Student: What stands out at this site on the DUF5329 domain-containing protein?

Tutor: A histidine on a helix, amid charged residues and a methionine, near a serine-rich turn.

Student: The target sequence is MQKMILPALLLSVFTSAQAITPQADGEVQQLLSFVGKSQCTFIRSGSSYSAKEAQDHLSMKYGKAKDKISSSEDFINEVASKSYLTGKPYSVQCPKTSEQPAKNWLNTELKRLRGAQKS

The starting nanobody, our first template, is QVQLQESGGGLVQAGGSLRLSCAASGRNVSRYDMGWFRQAPGKEREFVATVSPSGGDTVYADFVKGRFTLSRDNAKNMVYLQMNSLKPEDTAVYYCGAAKYGDLYNLASGYDYWGQGTQVTVSS

Tutor: Numbering is sequential along each chain, not by antibody convention. All structures and binding effects here come from computation rather than measurement.

Student: Would it bind better or worse after Y101M, Y105F and S109P? In CDR3, Tyr101 rests on target Asp56 and His57, Tyr105 on target Met60 and Tyr84, and Ser109's backbone hydrogen-bonds to target Lys64.

Tutor: Worse, by prediction, with no reliable pose. Losing tyrosine contacts or stiffening the loop could be responsible.

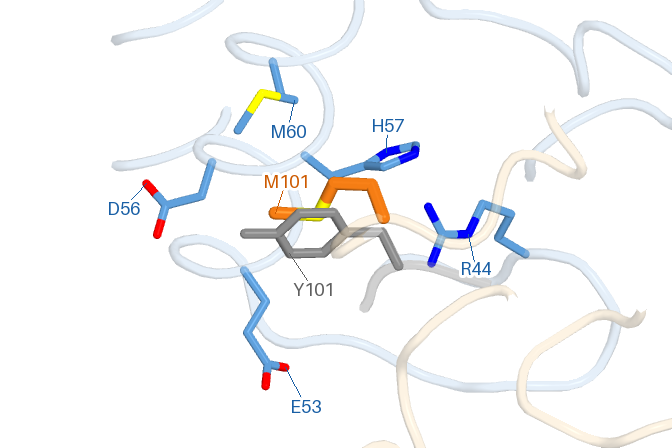
Y101M near target Asp56, His57 and Met60, with the old side chain gray, the new orange and target residues blue. These views use one predicted model apiece and draw its polar contacts as dashes; only those that persist from model to model count as bonds in the text.

Student: CDR3's Gly102 grazes target Arg44, Ser45 and Tyr49. Would G102K make a stronger or weaker binder?

Tutor: Much weaker, as modelled. No dependable pose emerges; perhaps this loop, as it stands, cannot accommodate lysine.

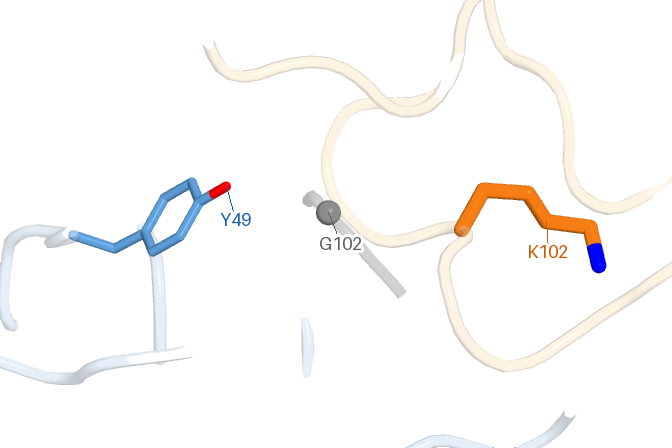
G102K laid onto the template's pose, near target Tyr49.

Student: What is expected of G102S, D103I and L107Q? Beside that glycine, Asp103 touches target His57, pairs with Lys61 and hydrogen-bonds to Ser83 and Tyr90. Binder Leu107 meets target Tyr84.

Tutor: Likely greatly impaired, with placement uncertain. Isoleucine cannot replace aspartate's polar bonds, though any of the edits may contribute.

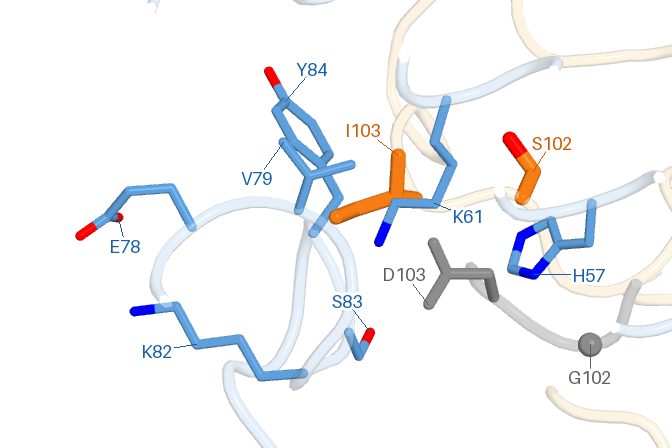
D103I and G102S laid onto the template's pose, near target His57, Lys61 and Ser83.

Student: CDR3's Gly110 just reaches target Lys64. Does the G110E variant bind more tightly?

Tutor: Yes, it is predicted to, and becomes the template. Glutamate forms a salt bridge with that lysine, plausibly anchoring the loop. Binder Tyr101 and Asp103 gain backbone hydrogen bonds to target Arg44 and Ser83, although binder Tyr105 and Leu107 lose some packing.

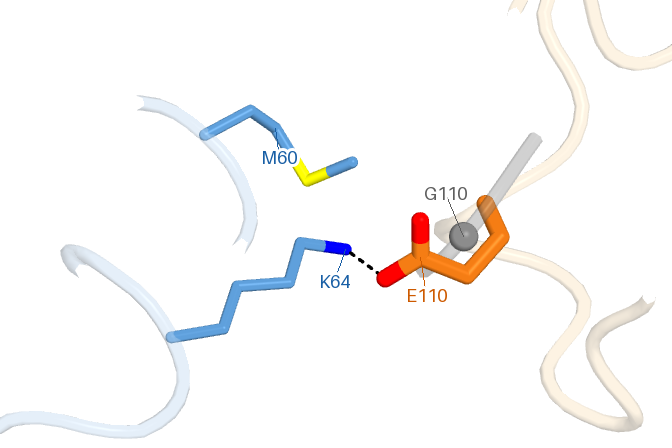
G110E near target Met60 and Lys64.

Student: CDR3's Asn106 lies against target Leu85. Before I order N106D, does it hurt binding?

Tutor: No, it is computed to be essentially neutral. The similarly sized aspartate keeps that contact, and its charge apparently adds nothing. The template retains asparagine.

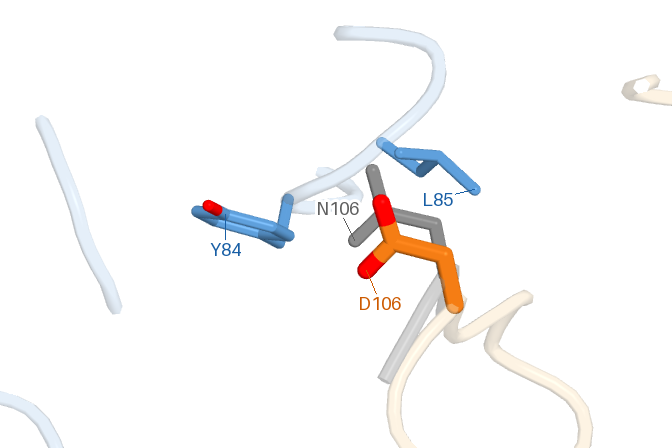
N106D near target Tyr84 and Leu85.

Student: Is binding better or worse after G102L, S109D and E110P? Gly102 skims target Tyr49, Ser109 now only brushes target Lys64, and Glu110 holds the salt bridge.

Tutor: Far worse, the prediction says, with no trustworthy pose. Proline cannot keep that bridge, and leucine may crowd the loop.

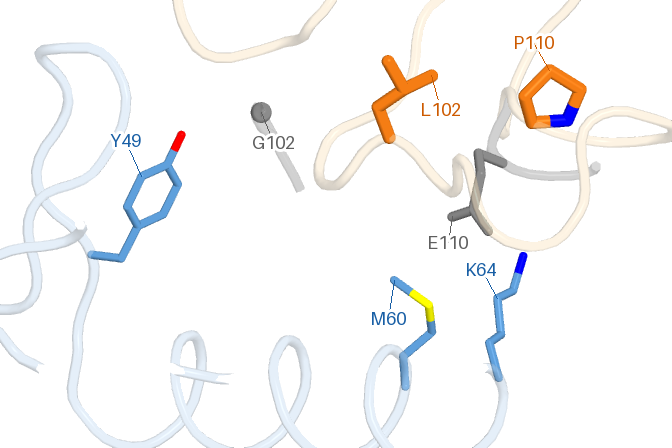
G102L and E110P laid onto the template's pose, near target Tyr49, Met60 and Lys64.

Student: Binder Asp103 now bonds with target His57, Lys61, Ser83 and Tyr90. Would you call D103M stronger or weaker?

Tutor: Weaker, by prediction, and not confidently placed. This lone edit suggests that the polar cluster prefers a short hydrogen-bond acceptor to a greasy chain.

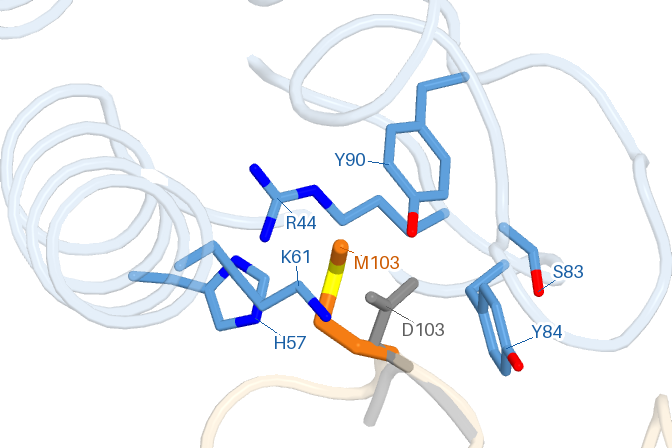
D103M near target His57, Lys61, Ser83 and Tyr90.

Student: What should I expect from T50F, S54E, Y101D and G102A? In CDR2, Thr50 has no lasting contact and Ser54 grazes target Ser45, as does binder Gly102. Tyr101 engages target Arg44, Asp56, His57 and Met60.

Tutor: Likely much impaired. Without a reliable pose the cause is unclear, though target Asp56 might repel the new aspartate.

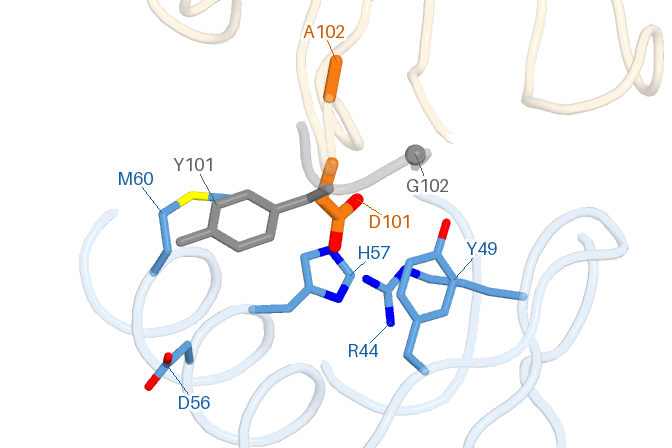
Y101D and G102A laid onto the template's pose, near target Arg44, Asp56 and His57.

Student: Does the variant with S54N, G102Y and S109A bind more tightly? The first two positions brush target Ser45, the third target Lys64.

Tutor: No, predicted binding is weaker. Asn54 hydrogen-bonds to target Ser45 and Ser47, Tyr102 leans on target Arg44 and His57, and Ala109 stays marginal. But the pose shifts, and binder Arg31, Tyr101 and Asp103 each lose a hydrogen bond, which may outweigh the gains.

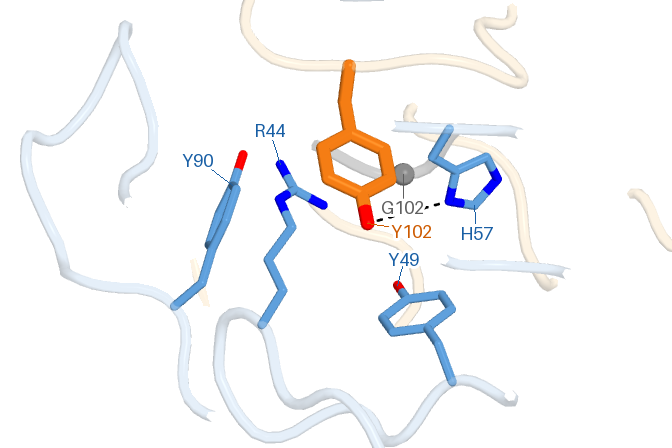
G102Y near target Arg44 and His57, with the old binder laid onto the new pose.

Student: CDR2's Pro53 lightly touches target Ser45, Ser47 and Tyr49. Does P53I hurt?

Tutor: Yes, modelled binding suffers. Isoleucine settles against target Tyr49 and binder Ser54 gains a hydrogen bond, but binder Arg31 and Asp103 lose theirs to target Tyr49 and His57. Added bulk seems a poor trade.

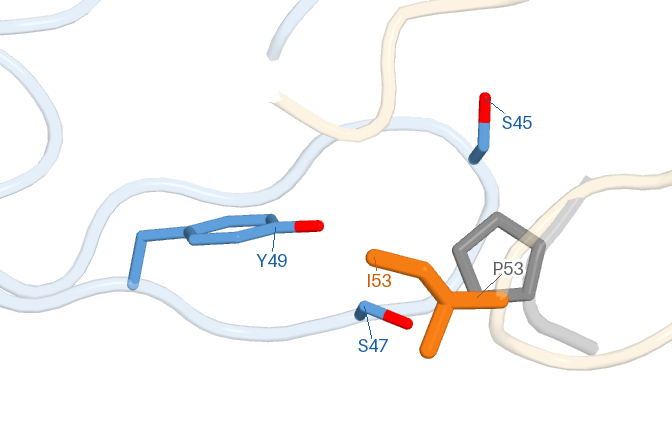
P53I near target Ser45, Ser47 and Tyr49.

Student: Better or worse after P53D, Y101N and G102K? Pro53 and Gly102 both skim target Tyr49, while Tyr101 lies on the target helix and bonds to target Arg44.

Tutor: Far better, as predicted, and this becomes the template. Asp53 hydrogen-bonds to target Ser47 and Tyr49. Asn101 bonds to target Arg44 and the backbone of target Glu53, still touching His57. Lys102 lies along target Met60, its backbone bonding to target His57. CDR2 also gains bonds to target Ser45, though binder Arg31 and Asp103 lose some contacts.

Student: Yet G102K alone is predicted to bind much worse.

Tutor: So context matters. Perhaps the smaller residue at 101 makes room for lysine, while aspartate suits the target's hydroxyls. No single edit can take the credit.

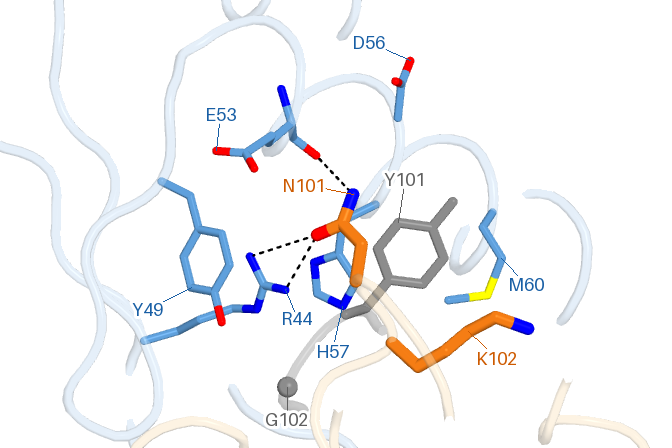
Y101N and G102K near target Arg44, Glu53, His57 and Met60.

Student: Would S52E, K102Y and D103M give a stronger or weaker binder? CDR2's Ser52 grazes target Ser45, Lys102 holds those helix contacts, and Asp103 now bonds to target Ser45, Ser83 and Tyr90.

Tutor: Much weaker, by computation, with no settled pose. Methionine again removes the carboxylate, and the other two edits may add crowding.

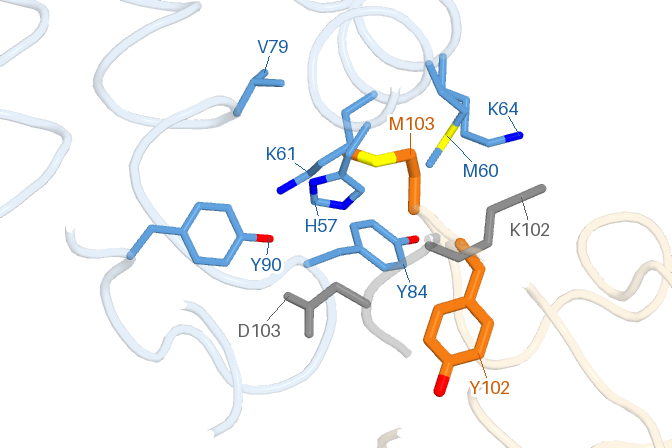
D103M and K102Y laid onto the template's pose, near target His57, Met60 and Tyr90.

Student: What is the expected outcome of N28T, S52A, G56S and A108S? Only Ser52 has even a light contact, with target Ser45.

Tutor: Likely improved, and all four enter the template. CDR2's Ser56 hydrogen-bonds to the backbone of target Ser45, while binder Asp57 loses its bond to that residue. Ala52 still grazes it, and Thr28 and Ser108 make no steady contact. The new hydroxyl is a plausible cause, but is not isolated.

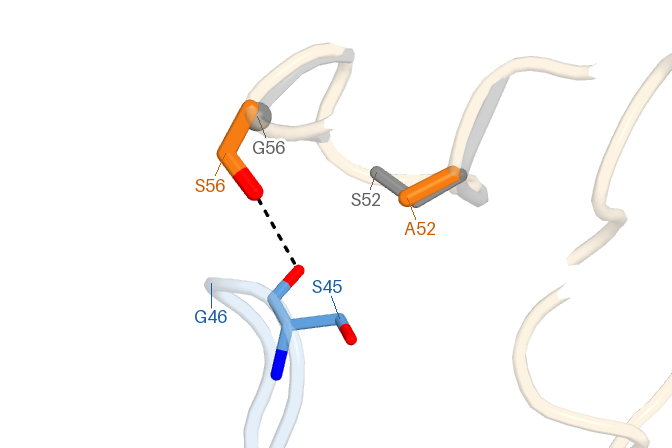
G56S and S52A near target Ser45 and Gly46.

Student: Binder Lys102 contacts target His57 and Met60. Does K102Q bind more tightly?

Tutor: No, predicted binding is far weaker. Glutamine's backbone bonds to target Arg44 instead, and binder Asp103 no longer rests on target His57. In this template, lysine's long hydrocarbon stem probably seats the loop on the helix; its charge may also matter.

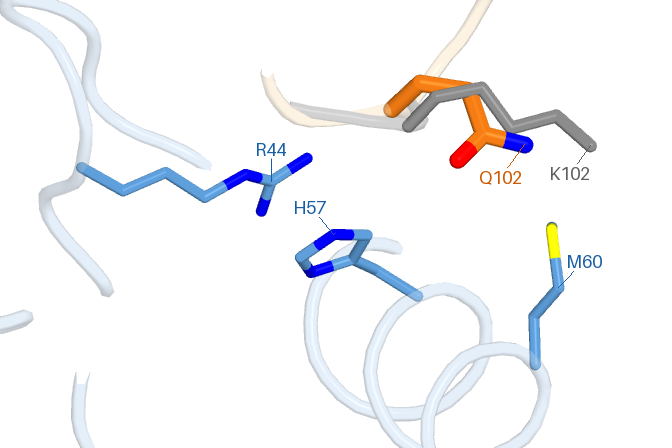
K102Q near target Arg44, His57 and Met60.

Student: Binder Ala52 hardly meets target Ser45. Before I order A52L, does it hurt?

Tutor: Yes, computed binding suffers badly, leaving no credible pose. Leucine probably does not fit: light contact need not mean spare room.

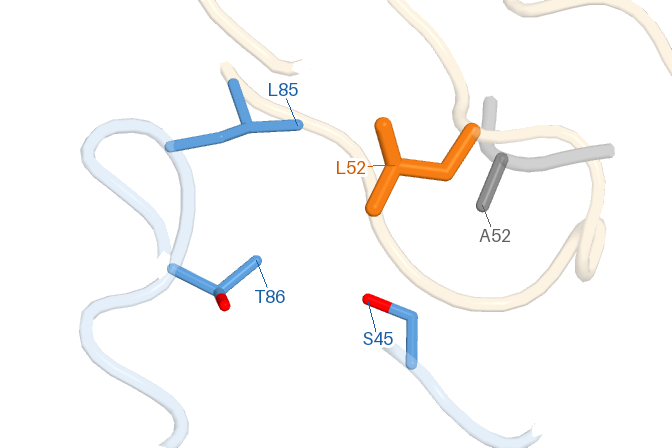
A52L near target Ser45, Leu85 and Thr86.

Student: Better or worse after R31I, D53E, S56T and Y105I? CDR1's Arg31 contacts target Ser48 and Tyr49 and pairs with target Glu53. Binder Asp53 and Ser56 bond around the target's turn, and Tyr105 covers target Met60, Lys64 and Tyr84.

Tutor: Far worse, as modelled. Binder Glu53 still bonds to target Tyr49, and Thr56 to target Ser45, but Ile31 loses steady contact and Ile105 merely brushes target Leu85. Those two losses are the likeliest explanation, though the edits are not separated.

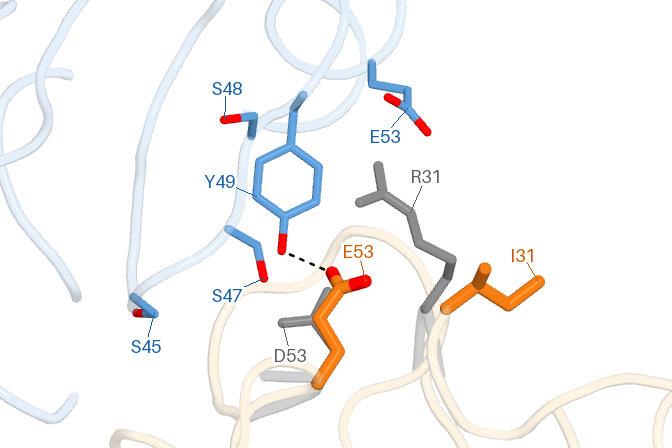
D53E and R31I near target Ser47, Ser48, Tyr49 and Glu53.

Student: Which design is best overall?

Tutor: The one carrying N28T, S52A, P53D, G56S, Y101N, G102K, A108S and G110E. It is predicted to bind far better than the start, with a confidently modelled interface.

Its sequence is QVQLQESGGGLVQAGGSLRLSCAASGRTVSRYDMGWFRQAPGKEREFVATVADSGSDTVYADFVKGRFTLSRDNAKNMVYLQMNSLKPEDTAVYYCGAAKNKDLYNLSSEYDYWGQGTQVTVSS

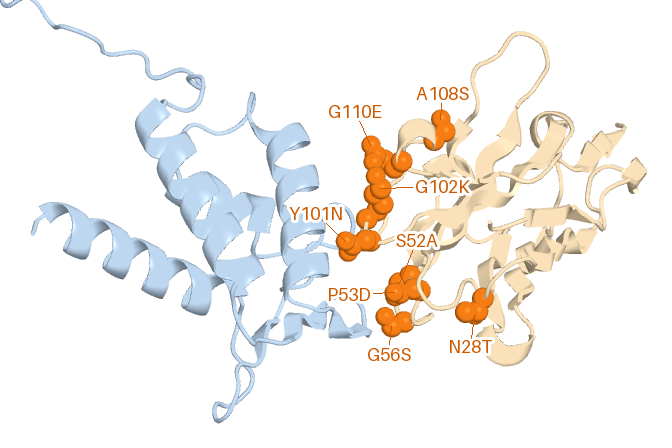
The final complex, target pale blue and binder pale orange, with side chains that differ from the start as orange spheres.

Student: So what does this target want from a binder?

Tutor: In CDR3, the predictions favor Asn101 and Lys102 together against the target helix, Asp103 bonding to target Ser45, Ser83 and Tyr90, and Glu110 pairing with target Lys64. In CDR2, they favor short polar side chains at 53, 54 and 56, bonding along target Ser45 to Tyr49. The favored design also keeps Tyr105's broad ring, Val59 and Asn106 against target Leu85, and salt bridges from Arg31 and Asp57 to target Glu53 and Lys88.

They disfavor bulk at binder position 52, hydrophobic replacements at 53 or 103, and choosing residue 102 without regard to the surrounding sequence.